# An antibody Fv against ketosteroid isomerase

The Fv covered a helix and its neighboring strands and loops on ketosteroid isomerase from unclassified Halobacteriales. This surface combined a hydrophobic patch with a run of acidic residues and several arginines. All structures and binding effects described here came from computation, and none was measured.

Target sequence: MDRRDTVERYYRYIDADEYEPLRALLAPEFVHDRSDMRLDGRAAFVAFMRDERPDTETSHELTTLYEADTAIAAEGTLRRVSGDMMFSFVDTFRFDGDVVRALTTYTHSG

Starting Fv: VH: EVQLVESGGGLVQPGGSLRLSCAASGFSIDSRFVHWVRQAPGKGLEWVGWIGMDGTSGDYADSVKGRFTISADTSKNTAYLQMNSLRAEDTAVYYCARREKGGSYWGQGTLVTVSS VL: DIQMTQSPSSLSASVGDRVTITCRASQDILFFVAWYQQKPGKAPKLLIYSADNIVSGVPSRFSGSGSGTDFTLTISSLQPEDFATYYCQQLLTFRPTFGQGTKVEIK

Predicted complex (target, then binder):
């Protein structure tokens, strides 16, 4: 599985509420970092995505992927399934081999 | 059936310590977040903090940061709120809560009274 | 932290009345608000999530609306069991602050 496919599956699994496949994309020590919090560990991140998201009926619409040697940046918009925009984002995915080791999320709601 | 039961509340003097328990059934806490929320008598709800699955990762309201610690014992399926350096303004009913898609689960609460 | 300000602090109403409660956030929180009902001596009960989604089993007389900074909980025809205190809560951040509450009392 190449890294672009991993990034696309990451969003597809989140939007489809498929958390065991999502878990399989991530390293055990996976870290998610965003402006208001940091989640250390794959298990904590998957639990947050399953249980703590304010709205899980979402659609991540990717516009551009930017590739580097060990990282991918994904630019897109997040919407409710009703079509309402939540925000625009850039996620930076850092890889360890074929799994994602770290994710940093940047958002713009403007 | 998902249930949360708080225990360990009581009367304590200012500066004292108390540990609350949140016993969970119908789900495993090692795969979930647990929130603590408190309510002073006659007052509104105040979020206290949450804990992640590693037992030490979490966040706390500024009013309790440095004094309260949330932890978990997955073998007992129980979360804990350790309260130190208690103050009169910490007097409240303490709830533990769990969120899920389209729902929430709360215990019945346990009363902590901080008074000399 | 994001402040949530409810209005009014209390209101008196009769069975059958239409009741509206408002909540204002100190910053744009999109539609990330929840509404809770709490009766004396009981834990809060979730009514509405994501501003306008009604929780399964909650009566259809409850509805939510709003986005950005201004949100409304509406009870279209107040029933005897609806006399309670109502809270909004922001969920934009993982520091989910509550409004101060609105007490709905029998007239």
């Amino acid at each position: 599985m190449d890294r672009r496919d991993t990034v696309e599956r990451y969003y597809r699994y989140i939007d489809a509420d498929e958390y065991e496949p999502l878990r399989a994309l991530l390293a055990p020590e996976f870290v998610h970092d965003r402006s208001d919090m940091r989640l250390d560990g794959r298990a904590a991140f998957v639990a947050f995505m399953r249980d703590e998201r304010p709205d899980t009926e979402t659609s991540h619409e990717l516009t551009t992927l930017y590739e580097a040697d060990t990282a991918i940046a994904a630019e897109g918009t997040l919407r409710r399934v009703s079509g309402d925009m939540m925000f625009s984002f850039v996620d930076t995915f850092r890889f360890d081999g074929d799994v994602v080791r770290a994710l940093t999320t940047y958002t713009h709601s403007g | 059936e998902v249930q949360l039961v708080e225990s360990g509340g009581g009367l304590v003097q200012p500066g004292g310590s108390l540990r609350l328990s949140c016993a969970a059934s119908g789900f495993s806490i090692d795969s979930r977040f647990v929130h603590w929320v408190r309510q002073a008598p006659g007052k509104g709800l105040e979020w206290v903090g949450w804990i992640g699955m590693d037992g030490t990762s979490g966040d706390y309201a500024d009013s309790v940061k440095g004094r309260f610690t949330i932890s978990a014992d997955t073998s007992k399926n129980t979360a804990y709120l350790q309260m130190n350096s208690l103050r009169a303004e910490d007097t409240a009913v303490y709830y533990c809560a769990r969120r899920e898609k389209g729902g929430s689960y709360w215990g019945q609460g346990t009363l902590v009274t901080v008074s000399s | 932290d994001i402040q949530m300000t409810q209005s009014p602090s209390s209101l008196s109403a009769s069975v059958g009345d239409r009741v509206t409660i408002t909540c204002r956030a100190s910053q744009d929180i999109l539609f990330f608000v929840a509404w809770y009902q709490q009766k004396p001596g009981k834990a809060p009960k979730l009514l509405i999530y994501s501003a306008d989604n009604i929780v399964s089993g909650v009566p259809s007389r409850f509805s939510g609306s709003g986005s950005g900074t201004d949100f409304t909980l509406t009870i279209s025809s107040l029933q005897p069991e609806d006399f309670a205190t109502y809270y909004c809560q922001q969920l934009l951040t993982f520091r989910p602050t509550f409004g101060q509450g609105t007490k709905v009392e029998i007239k």

Numbering is sequential along each chain. Binder residues are marked heavy or light, and unmarked residues belong to the target. Each variant was built on the best design so far, called the parent sequence, and compared with it.

## The helix and its borders

The first variant paired heavy F33K with heavy E100K, and its predicted affinity came out far behind that of the parent sequence. Heavy F33, in CDR-H1, had rested against L39, A44, A47, F48 and E52, while heavy E100, in CDR-H3, only grazed D51. The variant could not be placed reliably on the target. Putting a charge against a mostly hydrophobic patch was a plausible cause, although the swaps were not tested separately.

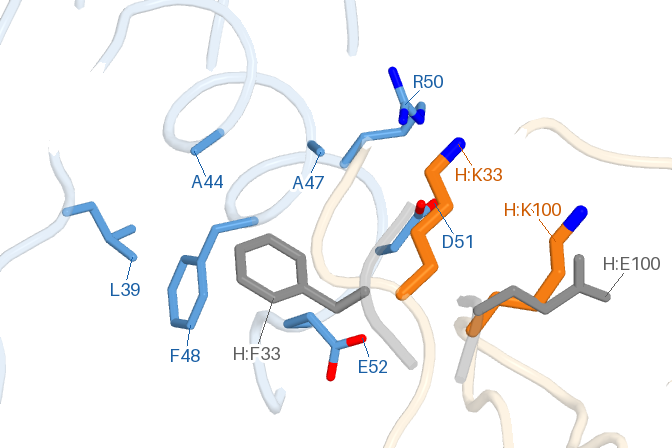
Heavy F33K and heavy E100K, laid onto the earlier pose, near L39, F48, D51 and E52, with old side chains gray, new ones orange and target residues blue. Here and below, any dashes link polar atoms that lie close in one sampled model; a bond that most other predictions lack is treated as absent in the text.

The binder bearing light F94I, in CDR-L3, was predicted to underperform the parent sequence by a wide margin. The phenylalanine had nestled against M37, F48 and E52, with its backbone hydrogen-bonded to D36. Isoleucine gave no dependable binding geometry, suggesting that this spot needed a particular shape as well as hydrophobicity.

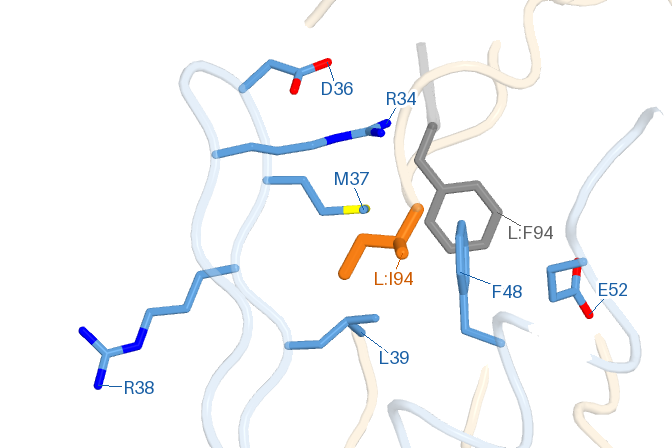
Light F94I beside D36, M37, F48 and E52.

With light L91Y installed in the same loop, the Fv was expected to be a far inferior binder. The leucine had only brushed P54, and the variant's position on the target was uncertain. So slight a contact did not explain the loss, though the larger ring may have lacked room.

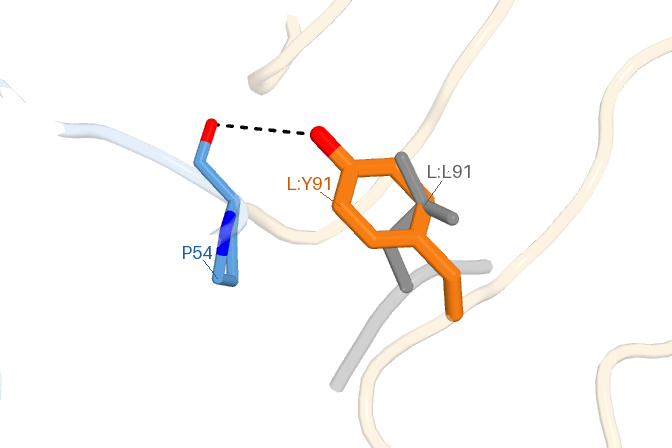
Light L91Y beside P54.

The computed affinity of the variant combining heavy S31D and light F31S came out ahead, and it became the parent sequence. In CDR-H1, the aspartate kept the serine's backbone hydrogen bond to R50. In CDR-L1, a ring lying against R80 and M86 gave way to a serine that scarcely reached R80. Light S50 shifted its hydrogen bond from the P54 backbone to D55, and light L91 settled against P54. Removing the ring may have let the light chain sit differently, but neither swap could be credited alone.

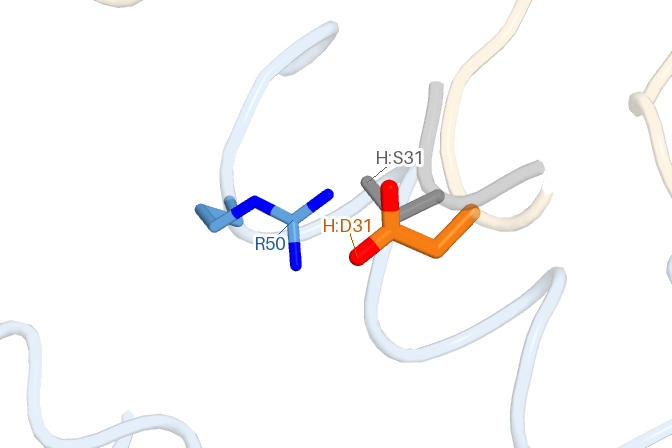
Heavy S31D beside R50.

## The acidic stretch from D51 to E57

The binder bearing heavy R32Y and heavy R99S underperformed the parent sequence in the prediction. The CDR-H1 tyrosine lay against R50 and D51, removing a like-charge approach to R50 but also a salt bridge to D51. In CDR-H3, heavy R99 had held E52 through packing, a salt bridge and a hydrogen bond to its backbone, whereas serine hardly reached D51 or E52. The hydrogen bond from heavy H35 to E52 and the contact of light L91 with P54 also disappeared. A looser hold on this end of the helix probably contributed.

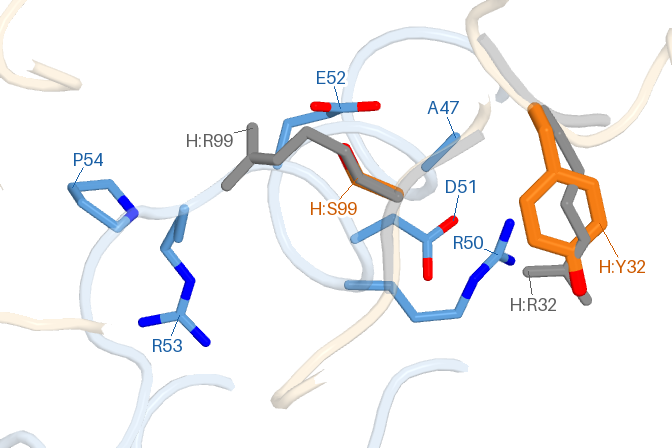
Heavy R32Y and heavy R99S near R50, D51 and E52.

With light N53R installed in CDR-L2, the Fv was predicted to be a superior binder, and the swap was carried forward. The asparagine had merely skimmed R80. Arginine stretched along D55 and E57, formed salt bridges with both and hydrogen-bonded to the E57 backbone. Pairing with this acidic loop apparently outweighed the nearby positive charge of R80.

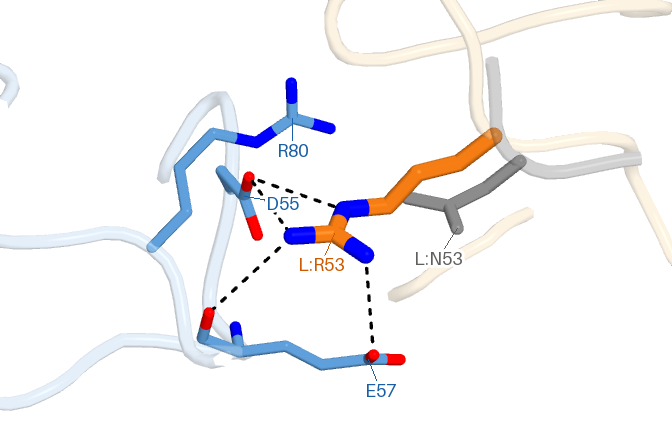
Light N53R with D55, E57 and R80.

The modelled affinity of the heavy R99K variant, set against the parent sequence, came out even, so arginine stayed. Lysine preserved the packing and salt bridge with E52 but lost the hydrogen bond to its backbone. Elsewhere, heavy K101 gained a salt bridge to E57 and light L30 met M86. The lost bond was presumably either minor or offset by these gains.

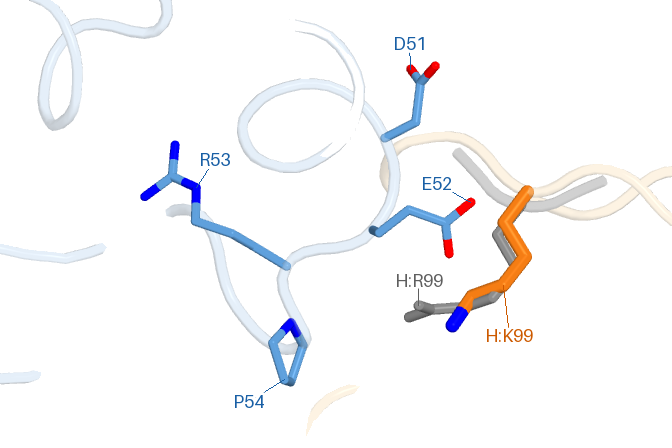
Heavy R99K near D51, E52, R53 and P54.

The binder bearing heavy R99E and light S50V fell far short of the parent sequence in predicted binding. No trustworthy arrangement of the complex emerged. Glutamate would have faced E52 with a like charge. In CDR-L2, light S50 had touched and hydrogen-bonded to D55 while its backbone bonded to R80, and valine replaced its hydroxyl with branched, nonpolar bulk. Repulsion, crowding or both could have been responsible.

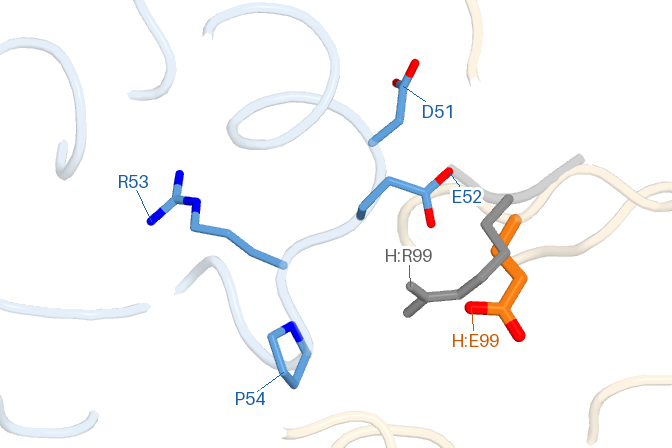
Heavy R99E, laid onto the earlier pose, near D51, E52, R53 and P54.

## The L39 strand and the adjoining helix face

With heavy S57N installed in CDR-H2, the Fv was expected to bind more strongly, and it became the parent sequence. Serine had made only glancing contact with R38, L39 and D40. Asparagine leaned on L39 and hydrogen-bonded to the D40 backbone, suggesting that its longer amide side chain bridged a gap to the strand. Farther away, light L30 gained contact with M86 and heavy K101 stopped resting on E57.

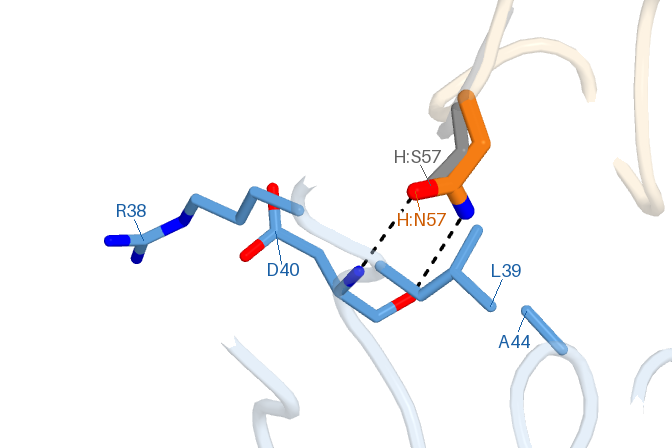
Heavy S57N beside R38, L39, D40 and A44.

The predicted affinity of the light F94W variant came out behind that of the parent sequence. Tryptophan kept the contacts with M37 and F48 and reached L39, but it gave up E52, and light T93 lost its contact with D36. Taken with the isoleucine result, this pointed to a site that suited a flat ring of phenylalanine's size.

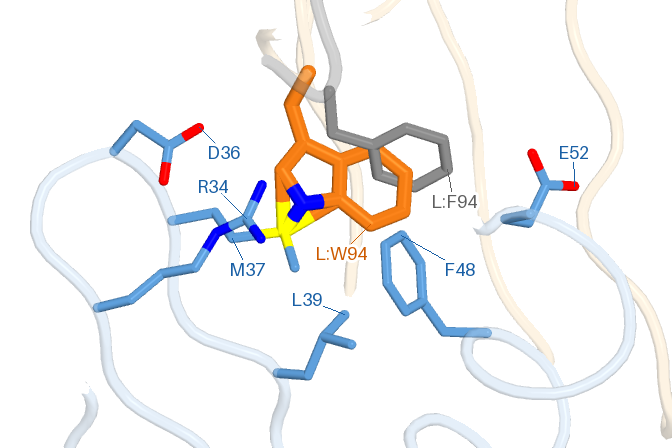
Light F94W among D36, M37, L39, F48 and E52.

The binder bearing heavy I29H and heavy G52F was computed to outperform the parent sequence, and both swaps were kept. Neither original residue had made lasting contact with the target. The CDR-H1 histidine now lay against R50, while the CDR-H2 phenylalanine covered A43, A44 and A47. Those small alanines plausibly offered a shallow nonpolar bed for a ring, but each swap's share of the gain remained unknown.

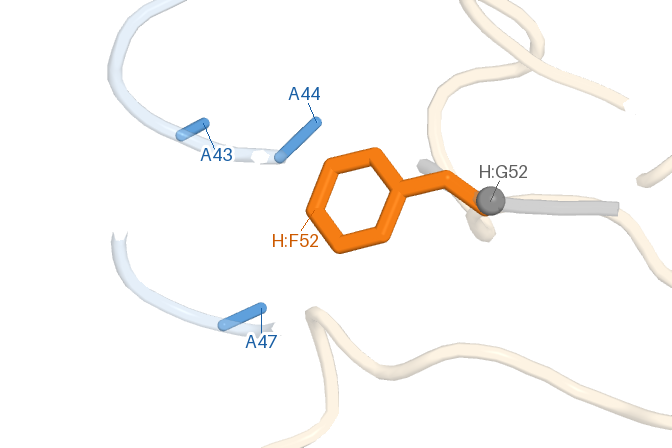
Heavy G52F beside A43, A44 and A47.

## Polar contacts around E52 and at the rim

With heavy R99K installed in this newer parent sequence, the Fv was predicted to be an equivalent binder, and the swap was not adopted. This time lysine stayed against E52 without the salt bridge that arginine made. The even result suggested that the charge pair itself added little.

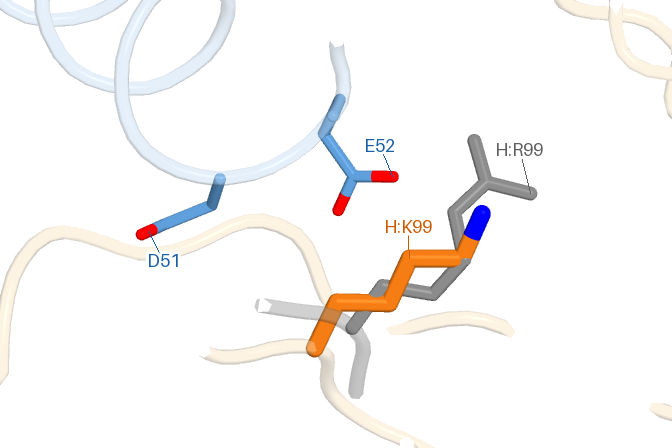
Heavy R99K beside D51 and E52.

The computed affinity of the variant with heavy R99N and light Y49L came out level, leaving the parent sequence unchanged. Asparagine remained against E52 and replaced the salt bridge with a hydrogen bond. Light Y49, a framework residue, had grazed P54 and E57, whereas leucine made no consistent contact. A neutral polar partner for E52 therefore seemed sufficient, at least in this pairing.

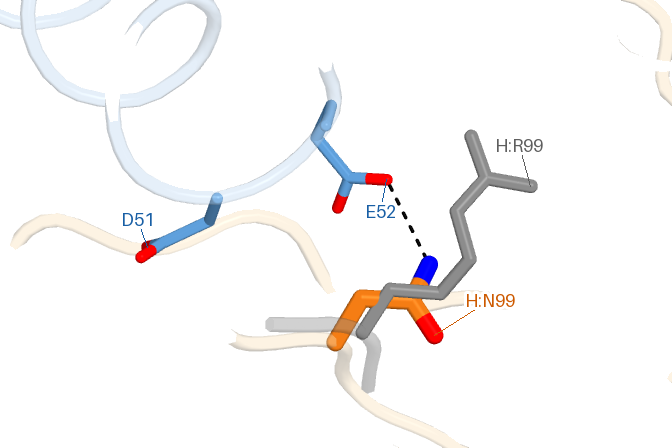
Heavy R99N beside D51 and E52.

The binder bearing heavy D31L and light S50A was predicted to perform like the parent sequence, and neither swap was retained. Heavy D31 had by then acquired a salt bridge to R50, which leucine lost while keeping the backbone hydrogen bond. Light A50 gave up the hydrogen bond to D55 but still touched it, and its backbone still bonded to R80. Both side-chain bonds appeared dispensable, although opposing effects of the swaps could not be excluded.

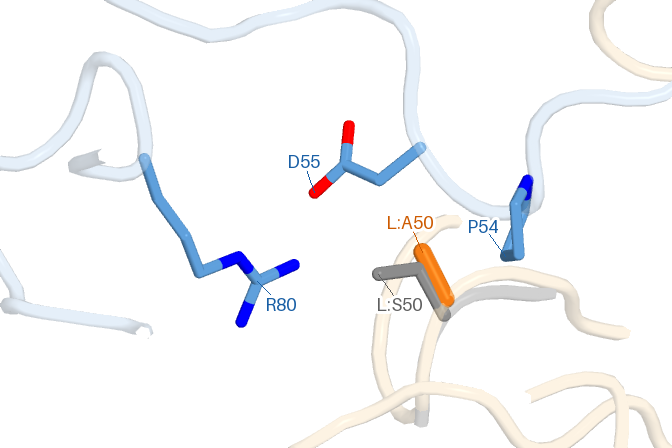
Light S50A near P54, D55 and R80.

With heavy T56I and heavy N57P installed in CDR-H2, the Fv was expected to be an inferior binder, and the parent sequence stood. The threonine had brushed D40 and A44, and isoleucine brushed only D40. Proline lost the asparagine's contact with L39 and its bond to the D40 backbone, while light T93 came away from D36. Proline cannot donate a hydrogen bond and may also have reshaped the loop, though its effect was not isolated.

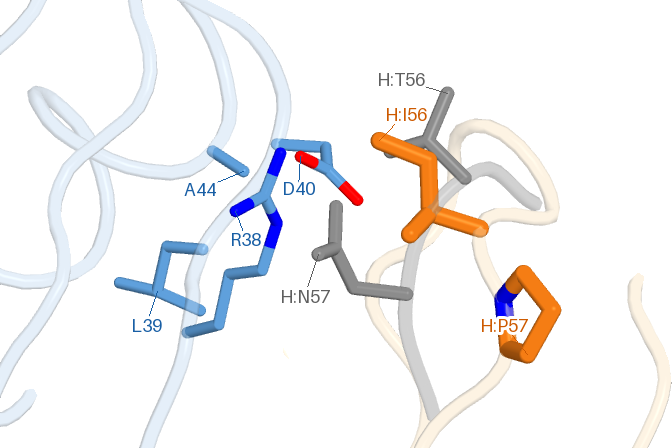
Heavy N57P and heavy T56I near R38, L39, D40 and A44.

## The interface as a whole

The best design carried heavy I29H, S31D, G52F and S57N together with light F31S and N53R. Its predicted binding was far better than that of the starting Fv, and its interface was modelled with confidence.

Final Fv: VH: EVQLVESGGGLVQPGGSLRLSCAASGFSHDDRFVHWVRQAPGKGLEWVGWIFMDGTNGDYADSVKGRFTISADTSKNTAYLQMNSLRAEDTAVYYCARREKGGSYWGQGTLVTVSS VL: DIQMTQSPSSLSASVGDRVTITCRASQDILSFVAWYQQKPGKAPKLLIYSADRIVSGVPSRFSGSGSGTDFTLTISSLQPEDFATYYCQQLLTFRPTFGQGTKVEIK

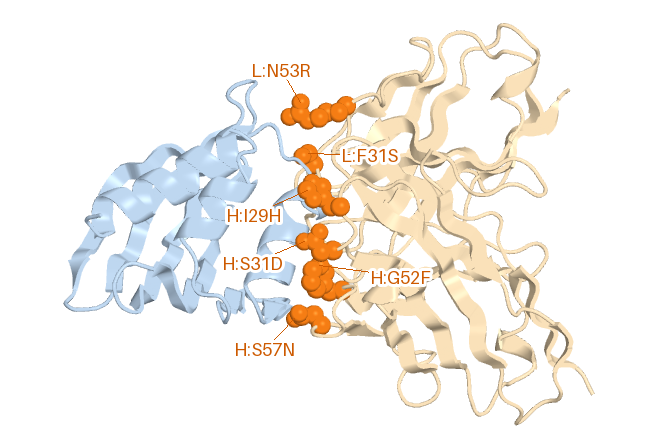
The final complex, with the target pale blue, the binder pale orange and side chains that differ from the start as orange spheres.

The predictions favored aromatic cover for the target's hydrophobic patch: heavy F33 over L39, A44, A47 and F48, and light F94 against M37, F48 and E52. Heavy F52 extended that cover over the helix alanines, in a gain shared with heavy H29 beside R50. Around this core, the clearest preferences were an amide at heavy 57 that reached the D40 backbone and an arginine at light 53 that paired with D55 and E57.

Heavy 99 appeared to need a polar side chain able to reach E52, with arginine, lysine and asparagine all tolerated. Heavy 31 and light 50 accepted leucine and alanine together while their backbone bonds persisted. The predictions argued against isoleucine or tryptophan at light 94 and tyrosine at light 91. On the weaker evidence of paired swaps, they also disfavored lysine at heavy 33, serine or glutamate at heavy 99, valine at light 50 and proline at heavy 57.